How does a protein grip a surface that mixes oily rings with charged side chains? The site on this galectin from Octodon degus offers phenylalanines and prolines, which favor nonpolar company, alongside arginines, a histidine and a glutamate, which are costly to bury without polar partners. The binder is a nanobody of 112 residues.

Target sequence: MGSSTSYFYHPPNPFFASIRGGMYQYKVIVVSGNILPNGESLEINLRAGTDIAFHFKALFDEKYVVRNSQIRGSWGREETDPPGSMLLIPGQSFTVQITCEPTCYRVTVNDQHPLTYEHRLTDFPSIGHLEVTGDVMLTYVQC

Starting nanobody: EVQLVESGGGLVQAGGSLRLSCVASGIIDEDGAMAWYRQPPGNERDWVATIIADDTYYADSVKGRFTVSRDNAKNTLYLQMNSLEPEDTATYYCWDYDNQIWGQGTLVTVSS

Predicted structure:
Amino acid sequence: MGSSTSYFYHPPNPFFASIRGGMYQYKVIVVSGNILPNGESLEINLRAGTDIAFHFKALFDEKYVVRNSQIRGSWGREETDPPGSMLLIPGQSFTVQITCEPTCYRVTVNDQHPLTYEHRLTDFPSIGHLEVTGDVMLTYVQC
Amino acid sequence: EVQLVESGGGLVQAGGSLRLSCVASGIIDEDGAMAWYRQPPGNERDWVATIIADDTYYADSVKGRFTVSRDNAKNTLYLQMNSLEPEDTATYYCWDYDNQIWGQGTLVTVSS
């Protein structure tokens, strides 16, 4: 059997899973669910051991999305987009898709304009864990 | 078929300690994620701790008091609970993320 994709239906939150075989070019991560009515944030991390290769944090009321990495205990420079380019609304459903492209992670939210984040940690096989935390009820995770 | 069976619960006085065990019968990925959750009486199930390979994560309410660990040779997940408080009273559940299964739970009652 080659590399496998894992599928999770209505998993508990916070969510933790292995990314079987690690990250690789064009690997797709999908996180879907419902944002709690009074929710404040959603966080998705792709981890390599104690390092965070890709940190994605959305603050719902601020419509503010932070992307960063934590390597050897240190956070890098935060990347943010212009206000209003990412729409995660308390009380509504959502789907976040992260695609590992050759030079960046490409992120879409509800099929809206993609966000990109250039790779800062390129040992893709070492990126072996997905974490999802925040004020959501998860309905589907693929990794 | 994987099954998870928790044990080690019981009645304990505040300030005391308990060690919970979760034995898996079947194939468990040694690098996979496993967790402890708890359900206080009349409340929703809350996350307690997770172990992924050798990395551990804890809810704020239990940091410094609880330790999650795993013995892969015995297919067993542990939760060492120290300095127990009445608020720790709950049914504790073991969860395996990759197989998406819960154990049946073990009741912990902390009395003052």
């Amino acid at each position: 059997m080659g590399s496998s994709t894992s599928y999770f239906y209505h998993p508990p939150n916070p969510f933790f899973a292995s990314i079987r075989g690690g990250m690789y070019q064009y690997k797709v991560i999908v996180v879907s669910g419902n944002i709690l009515p009074n929710g404040e944030s959603l966080e998705i991390n792709l981890r390599a051991g104690t390092d965070i290769a890709f940190h994605f944090k959305a603050l719902f009321d601020e419509k503010y999305v932070v992307r960063n990495s934590q390597i050897r205990g240190s956070w890098g420079r935060e990347e943010t987009d212009p206000p209003g380019s990412m729409l995660l609304i308390p009380g509504q459903s959502f789907t976040v898709q992260i695609t590992c492209e050759p030079t960046c992670y490409r992120v879409t939210v509800n099929d809206q304009h993609p966000l990109t984040y250039e790779h800062r940690l390129t040992d893709f096989p070492s990126i072996g864990h997905l974490e999802v935390t925040g004020d959501v009820m998860l309905t589907y995770v693929q990794c | 078929e994987v099954q998870l069976v928790e044990s080690g619960g019981g009645l304990v006085q505040a300030g005391g300690s308990l060690r919970l065990s979760c034995v898996a019968s079947g194939i468990i990925d040694e690098d996979g994620a496993m967790a402890w959750y708890r359900q206080p009486p009349g409340n929703e199930r809350d996350w307690v701790a997770t172990i992924i390979a050798d990395d551990t994560y804890y809810a704020d309410s239990v940091k410094g008091r609880f330790t999650v660990s795993r013995d892969n040779a015995k297919n067993t997940l542990y939760l060492q609970m120290n300095s127990l408080e009445p608020e720790d009273t709950a049914t504790y559940y073991c969860w395996d993320y990759d197989n998406q299964i819960w154990g049946q739970g073990t009741l912990v009652t902390v009395s003052s």

All structures and binding outcomes here come from computation, not measurement. Residues are numbered sequentially along each chain, without an antibody numbering scheme. Every substitution is in the binder, and each mutant is built on and compared with the working design, the best one so far.

## Mutant 1: position 50

Problem: Does changing threonine 50 to alanine make binding tighter or looser?

Solution: Far looser, the prediction says. Thr50, in the CDR2 loop, rests against the target's Phe16, whereas the mutant cannot be placed reliably on the target. Alanine lacks threonine's branches and may leave a gap beside the ring. Thr50 stays.

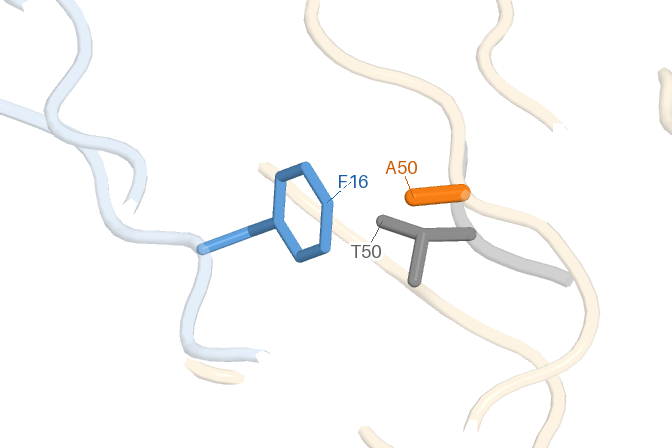
Threonine 50 to alanine beside target Phe16, with the old side chain in gray, the new one in orange and the target in blue. Here and below, any dashes link polar atoms that lie close in one sampled model; the text goes by what most predictions agree on, which may be fewer bonds.

## Mutant 2: position 97

Problem: Suppose we change tyrosine 97 to leucine. What happens to binding?

Solution: Predicted binding drops sharply. Tyr97, in CDR3, lies against target Phe15 and Phe16 and hydrogen-bonds to the backbone of Pro14. With leucine, no dependable complex emerges. Being oily is apparently not enough here, and a flat ring probably fits these neighbors better. Tyr97 stays.

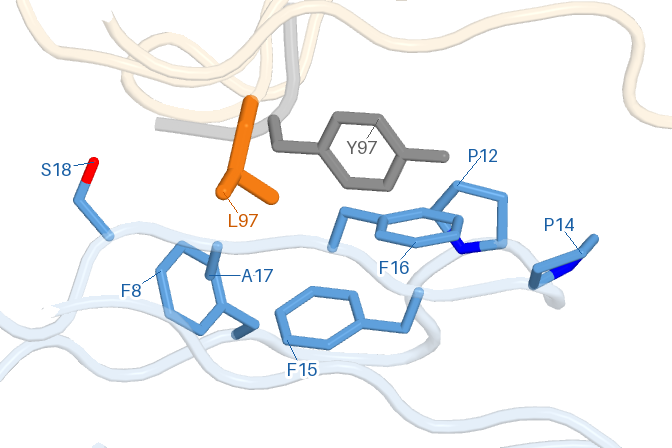
Tyrosine 97 to leucine near target Pro14, Phe15 and Phe16.

## Mutant 3: position 57

Problem: Should we expect tyrosine 57 to aspartate to boost binding?

Solution: No, expect a steep decline. Tyr57, in CDR2, touches target Phe16 and hydrogen-bonds to Arg47 and Glu131. The mutant's placement is uncertain, but aspartate is probably too short to cover Phe16, and its charge may repel Glu131. The substitution is dropped.

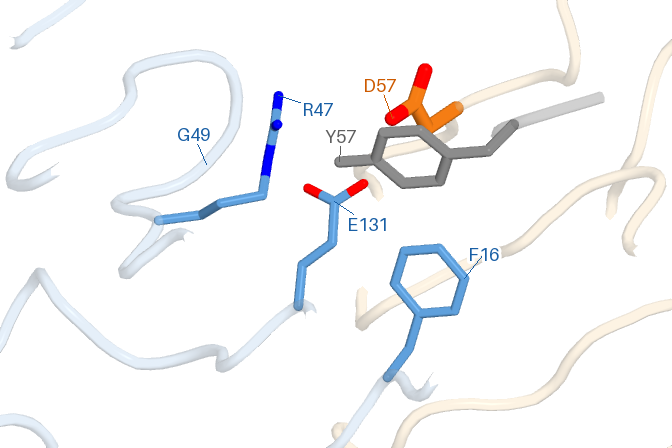
Tyrosine 57 to aspartate near target Phe16, Arg47 and Glu131.

## Mutant 4: position 33

Problem: Is alanine 33 to leucine an improvement or a regression?

Solution: A large predicted regression. Ala33, in CDR1, sits against target Phe16, and the leucine version finds no convincing way to dock. The space probably fits a methyl group and little more, so the working design keeps alanine.

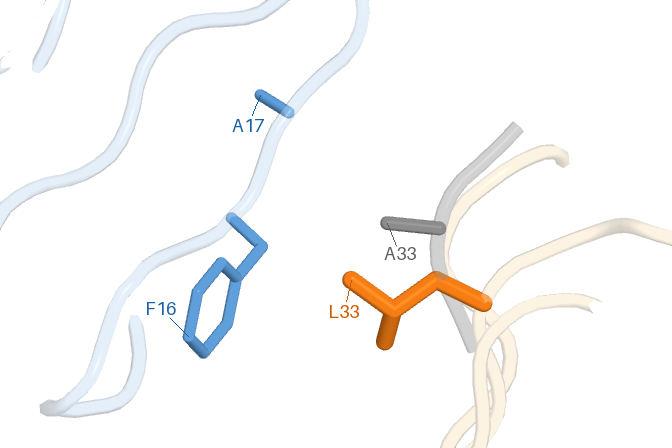
Alanine 33 to leucine beside target Phe16 and Ala17.

## Mutant 5: position 100

Problem: With glutamine 100 changed to tryptophan, does the nanobody hold more tightly or more loosely?

Solution: Much more loosely, as modelled. Gln100, in CDR3, hydrogen-bonds to the backbone of target Tyr7 and Tyr9 while touching Phe8. The mutant yields no trustworthy arrangement. A slim amide can both donate and accept hydrogen bonds, a role the bulky indole probably cannot fill. Gln100 stays.

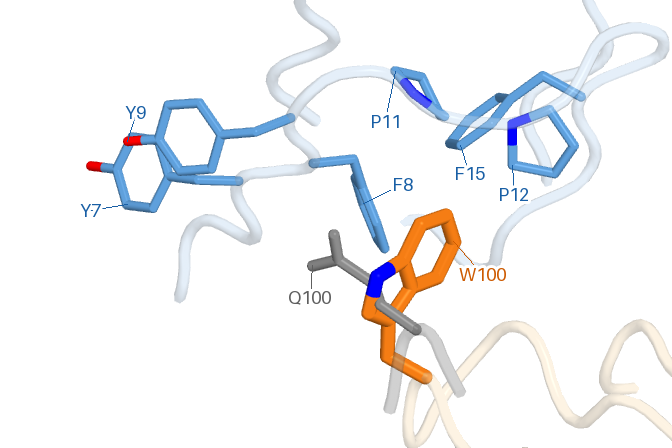
Glutamine 100 to tryptophan near target Tyr7, Phe8 and Tyr9.

## Mutant 6: position 98

Problem: What happens if we change aspartate 98 to serine?

Solution: Computed binding decreases. Asp98, in CDR3, forms a salt bridge with target Arg20. Serine leaves the docking in doubt, plausibly because a neutral hydroxyl cannot replace that charge pairing. The acid is retained.

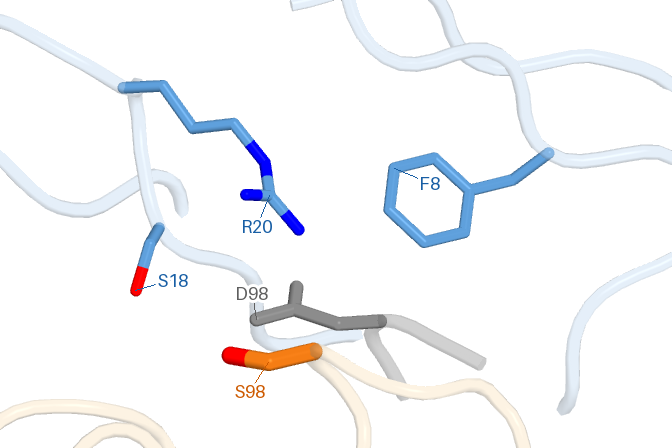
Aspartate 98 to serine near target Ser18 and Arg20.

## Mutant 7: position 29

Problem: Is aspartate 29 to tyrosine likely to strengthen binding?

Solution: Yes, a boost is predicted. Asp29, in CDR1, touches target Arg20 and forms a salt bridge with it. Tyr29 keeps the contact, while the binder's Asp31 takes up a salt bridge to Arg20. Binder Ile52 also shifts from target Phe16 to Ala17.

Aromatic rings sit well against arginine's flat, charged tip, so Arg20 may now enjoy a ring without going short of acids. Tyr29 joins the working design.

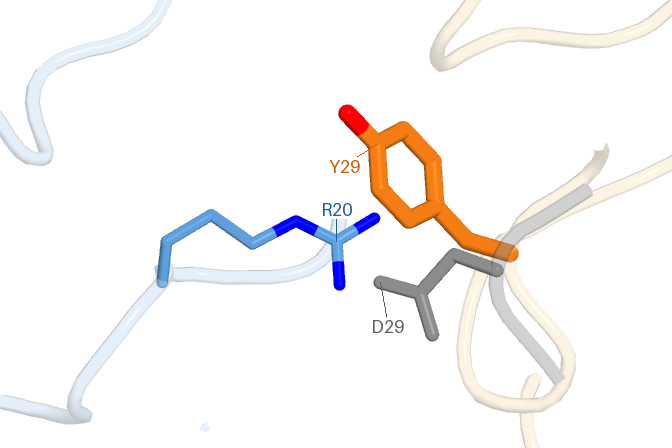
Aspartate 29 to tyrosine beside target Arg20.

## Mutant 8: position 52

Problem: Is isoleucine 52 to tryptophan a step forward or back?

Solution: A step back in predicted binding. Ile52, in CDR2, touches target Ala17 and His129. Trp52 meets His129 and hydrogen-bonds to it, but gives up Ala17. Elsewhere, binder Asp31 loses its links to target Ser18 and Arg20, and binder Trp47 leaves Phe16. The large indole may be nudging the interface out of place. Ile52 stays.

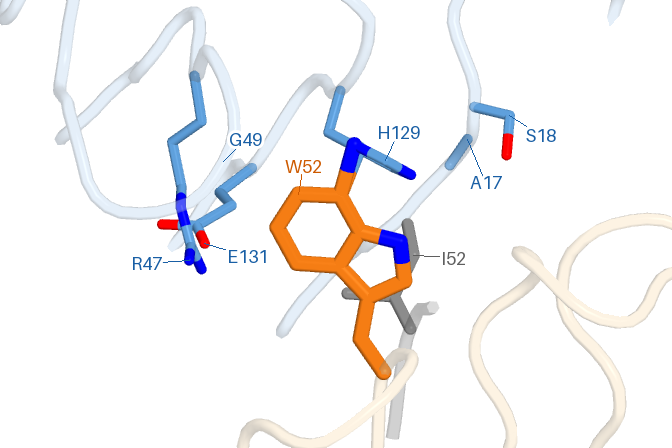
Isoleucine 52 to tryptophan near target Ala17 and His129.

## Mutant 9: positions 52 and 53

Problem: Do isoleucine 52 to tyrosine and alanine 53 to proline together tighten or loosen binding?

Solution: Neither; the mutant is predicted to bind about as well. Tyr52 trades target Ala17 for Phe16 and Glu131, hydrogen-bonding to the latter, and keeps His129. Ala53 only grazes His129, and Pro53 makes no lasting contact.

Binder Asp55 gains a salt bridge to target Arg47, Asp98 bonds to the Ser18 backbone, and Asp31's backbone switches from Ser18 to His129. However, binder Ala33 and Trp47 both lose Phe16. Gains and losses seem to cancel, and neither substitution is kept.

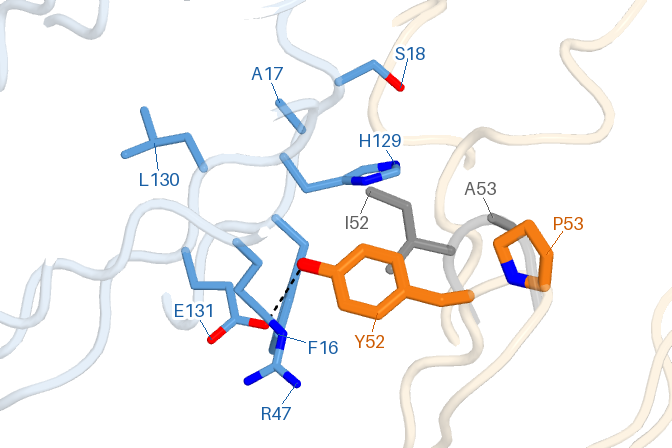
Isoleucine 52 to tyrosine and alanine 53 to proline near target Phe16, His129 and Glu131.

## Mutant 10: position 31

Problem: Say we change aspartate 31 to leucine. How does binding respond?

Solution: It falls steeply in the prediction. Asp31, in CDR1, pairs with target Arg20 and hydrogen-bonds through its backbone to Ser18. Leu31 holds no stable contact. Binder Tyr29 and Asp98 also lose Arg20, and Tyr57 loses its close fit against Glu131. An oily group seems to unsettle this whole polar patch, so Asp31 stays.

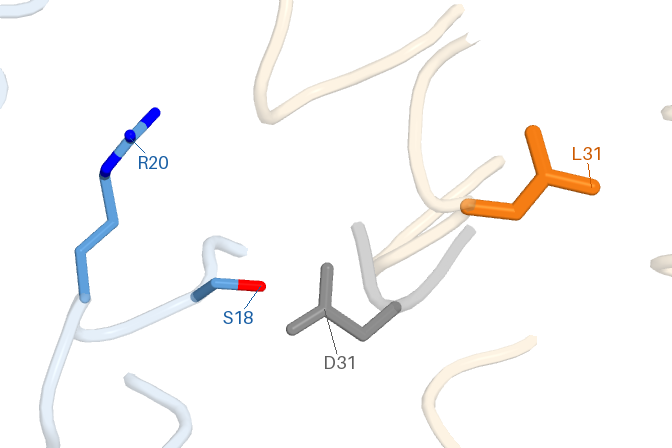
Aspartate 31 to leucine near target Ser18 and Arg20.

## Mutant 11: positions 52 and 57

Problem: Should we expect a boost from isoleucine 52 to phenylalanine plus tyrosine 57 to arginine?

Solution: No, expect little change. Phe52 keeps target His129 and swaps Ala17 for Phe16 and Arg47. Arg57 still touches Phe16, but replaces tyrosine's hydrogen bonds to Arg47 and Glu131 with a salt bridge to Glu131, bringing its positive charge close to Arg47.

Binder Asp98 adds hydrogen bonds to target Ser18, and Asp31's backbone moves from Ser18 to His129. Attraction and repulsion may balance, though the substitutions cannot be judged separately. The working design is unchanged.

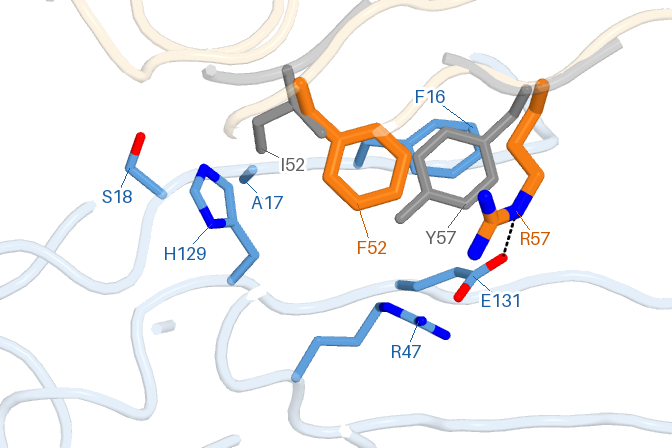
Isoleucine 52 to phenylalanine and tyrosine 57 to arginine near target Phe16, Arg47, His129 and Glu131.

## Mutant 12: positions 97 and 98

Problem: Is tyrosine 97 to phenylalanine with aspartate 98 to glutamate an improvement or a regression?

Solution: A predicted improvement. Phe97 gives up the hydrogen bond to the backbone of target Pro14, but keeps Phe15 and Phe16 and adds Pro12. Glu98 preserves the salt bridge to Arg20 with a longer side chain.

Given the earlier leucine result, the ring seems to matter more than the hydroxyl at 97. Either substitution could supply the gain, and both are carried forward.

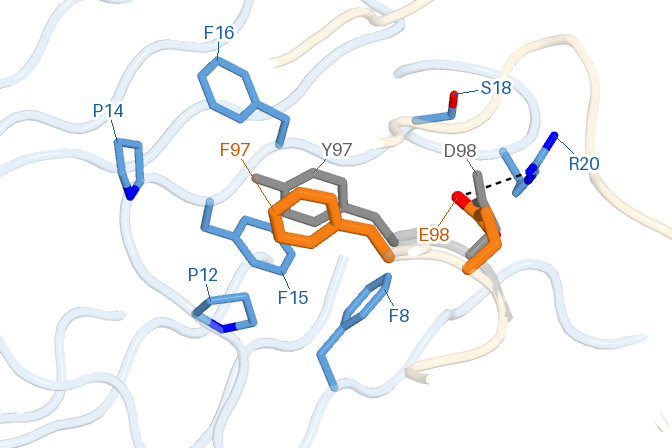
Tyrosine 97 to phenylalanine and aspartate 98 to glutamate near target Pro12, Phe15, Phe16 and Arg20.

## Mutant 13: position 55

Problem: Does aspartate 55 to tyrosine give a tighter or a looser complex?

Solution: A tighter one, as computed. Asp55, in CDR2, merely brushes target Gly49, whereas Tyr55 lies against the target's Gly49, Thr50 and His129. Binder Ile52 regains Phe16, although Asp31 loses its salt bridge to Arg20. The broad ring probably covers previously unused surface, outweighing that loss. Tyr55 enters the working design.

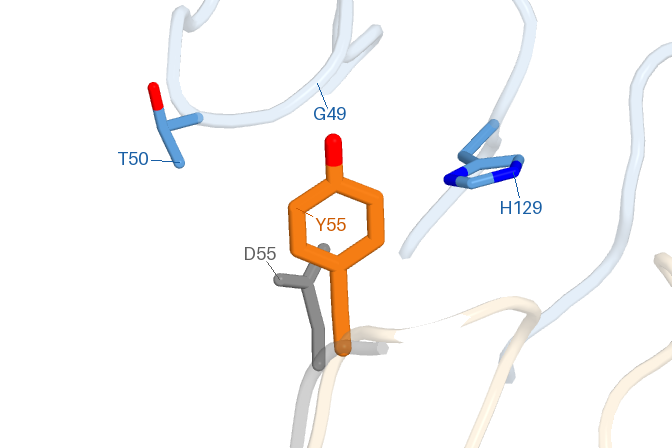
Aspartate 55 to tyrosine near target Gly49, Thr50 and His129.

## Mutant 14: position 55

Problem: What happens when we change tyrosine 55 to histidine?

Solution: Predicted binding decreases. His55 still touches the target's Thr50 and hydrogen-bonds to the Gly49 backbone, and binder Tyr57 regains a hydrogen bond to Arg47. But the smaller ring no longer reaches His129. Coverage appears to be worth more here than added hydrogen bonds, so Tyr55 stays.

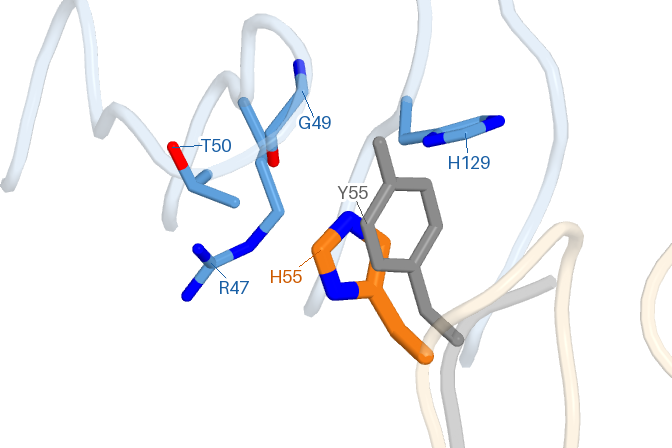
Tyrosine 55 to histidine near target Gly49, Thr50 and His129.

## Mutant 15: positions 57 and 100

Problem: Can we expect tyrosine 57 to threonine and glutamine 100 to leucine to boost binding?

Solution: No, expect a large decline. Tyr57 lies against target Phe16 and Glu131, hydrogen-bonding to the latter, and Gln100 bonds to the backbone of Tyr7 and Tyr9. The mutant has no reliable placement. Threonine probably lacks the reach, and leucine's side chain cannot hydrogen-bond, but the blame cannot be divided. Both are dropped.

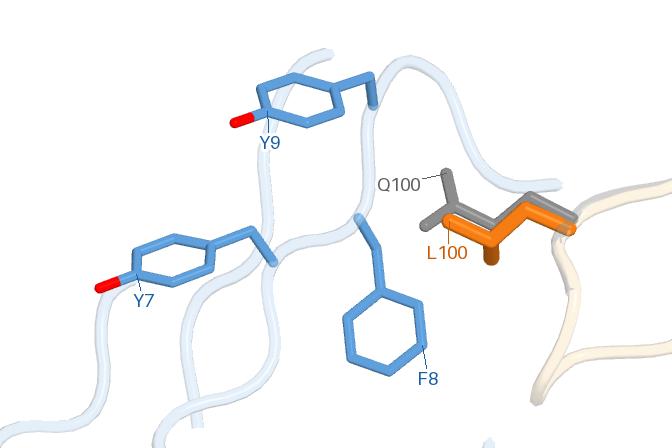
Glutamine 100 to leucine near target Tyr7, Phe8 and Tyr9, with the mutant laid onto the earlier design's pose.

## What the predictions favor

The best design is mutant 13, which carries aspartate 29 to tyrosine, aspartate 55 to tyrosine, tyrosine 97 to phenylalanine and aspartate 98 to glutamate. Its interface is modelled with confidence, and its predicted binding is far better than the starting nanobody's.

Final sequence: EVQLVESGGGLVQAGGSLRLSCVASGIIYEDGAMAWYRQPPGNERDWVATIIADYTYYADSVKGRFTVSRDNAKNTLYLQMNSLEPEDTATYYCWDFENQIWGQGTLVTVSS

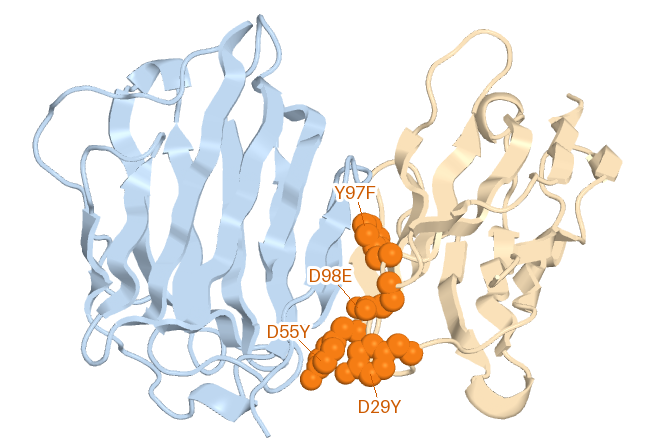
The final complex, with the target in pale blue, the binder in pale orange and the side chains that differ from the start as orange spheres.

The interface centers on target Phe16, surrounded by binder Ala33, Trp47, Thr50, Ile52, Tyr57 and Phe97. Here the predictions favor a small residue at 33, threonine over alanine at 50, an aromatic ring at 97 and a long side chain at 57 that can also bond to Glu131. Binder Tyr37, Trp47, Trp95 and Trp102 cover the target's Pro12 to Pro14 loop, though none was varied.

Toward the edges, they favor tyrosine at 29 and an acid at 98 for target Arg20, aspartate at 31 near Ser18, glutamine at 100 for the backbone of Tyr7 and Tyr9, and tyrosine at 55 across Gly49, Thr50 and His129.

They argue against extra bulk at 33, tryptophan at 52, oily replacements at 31 or 100, short side chains at 57 and removal of the charge at 98. A new hydrogen bond is not enough to justify a substitution if existing contacts are lost to make it.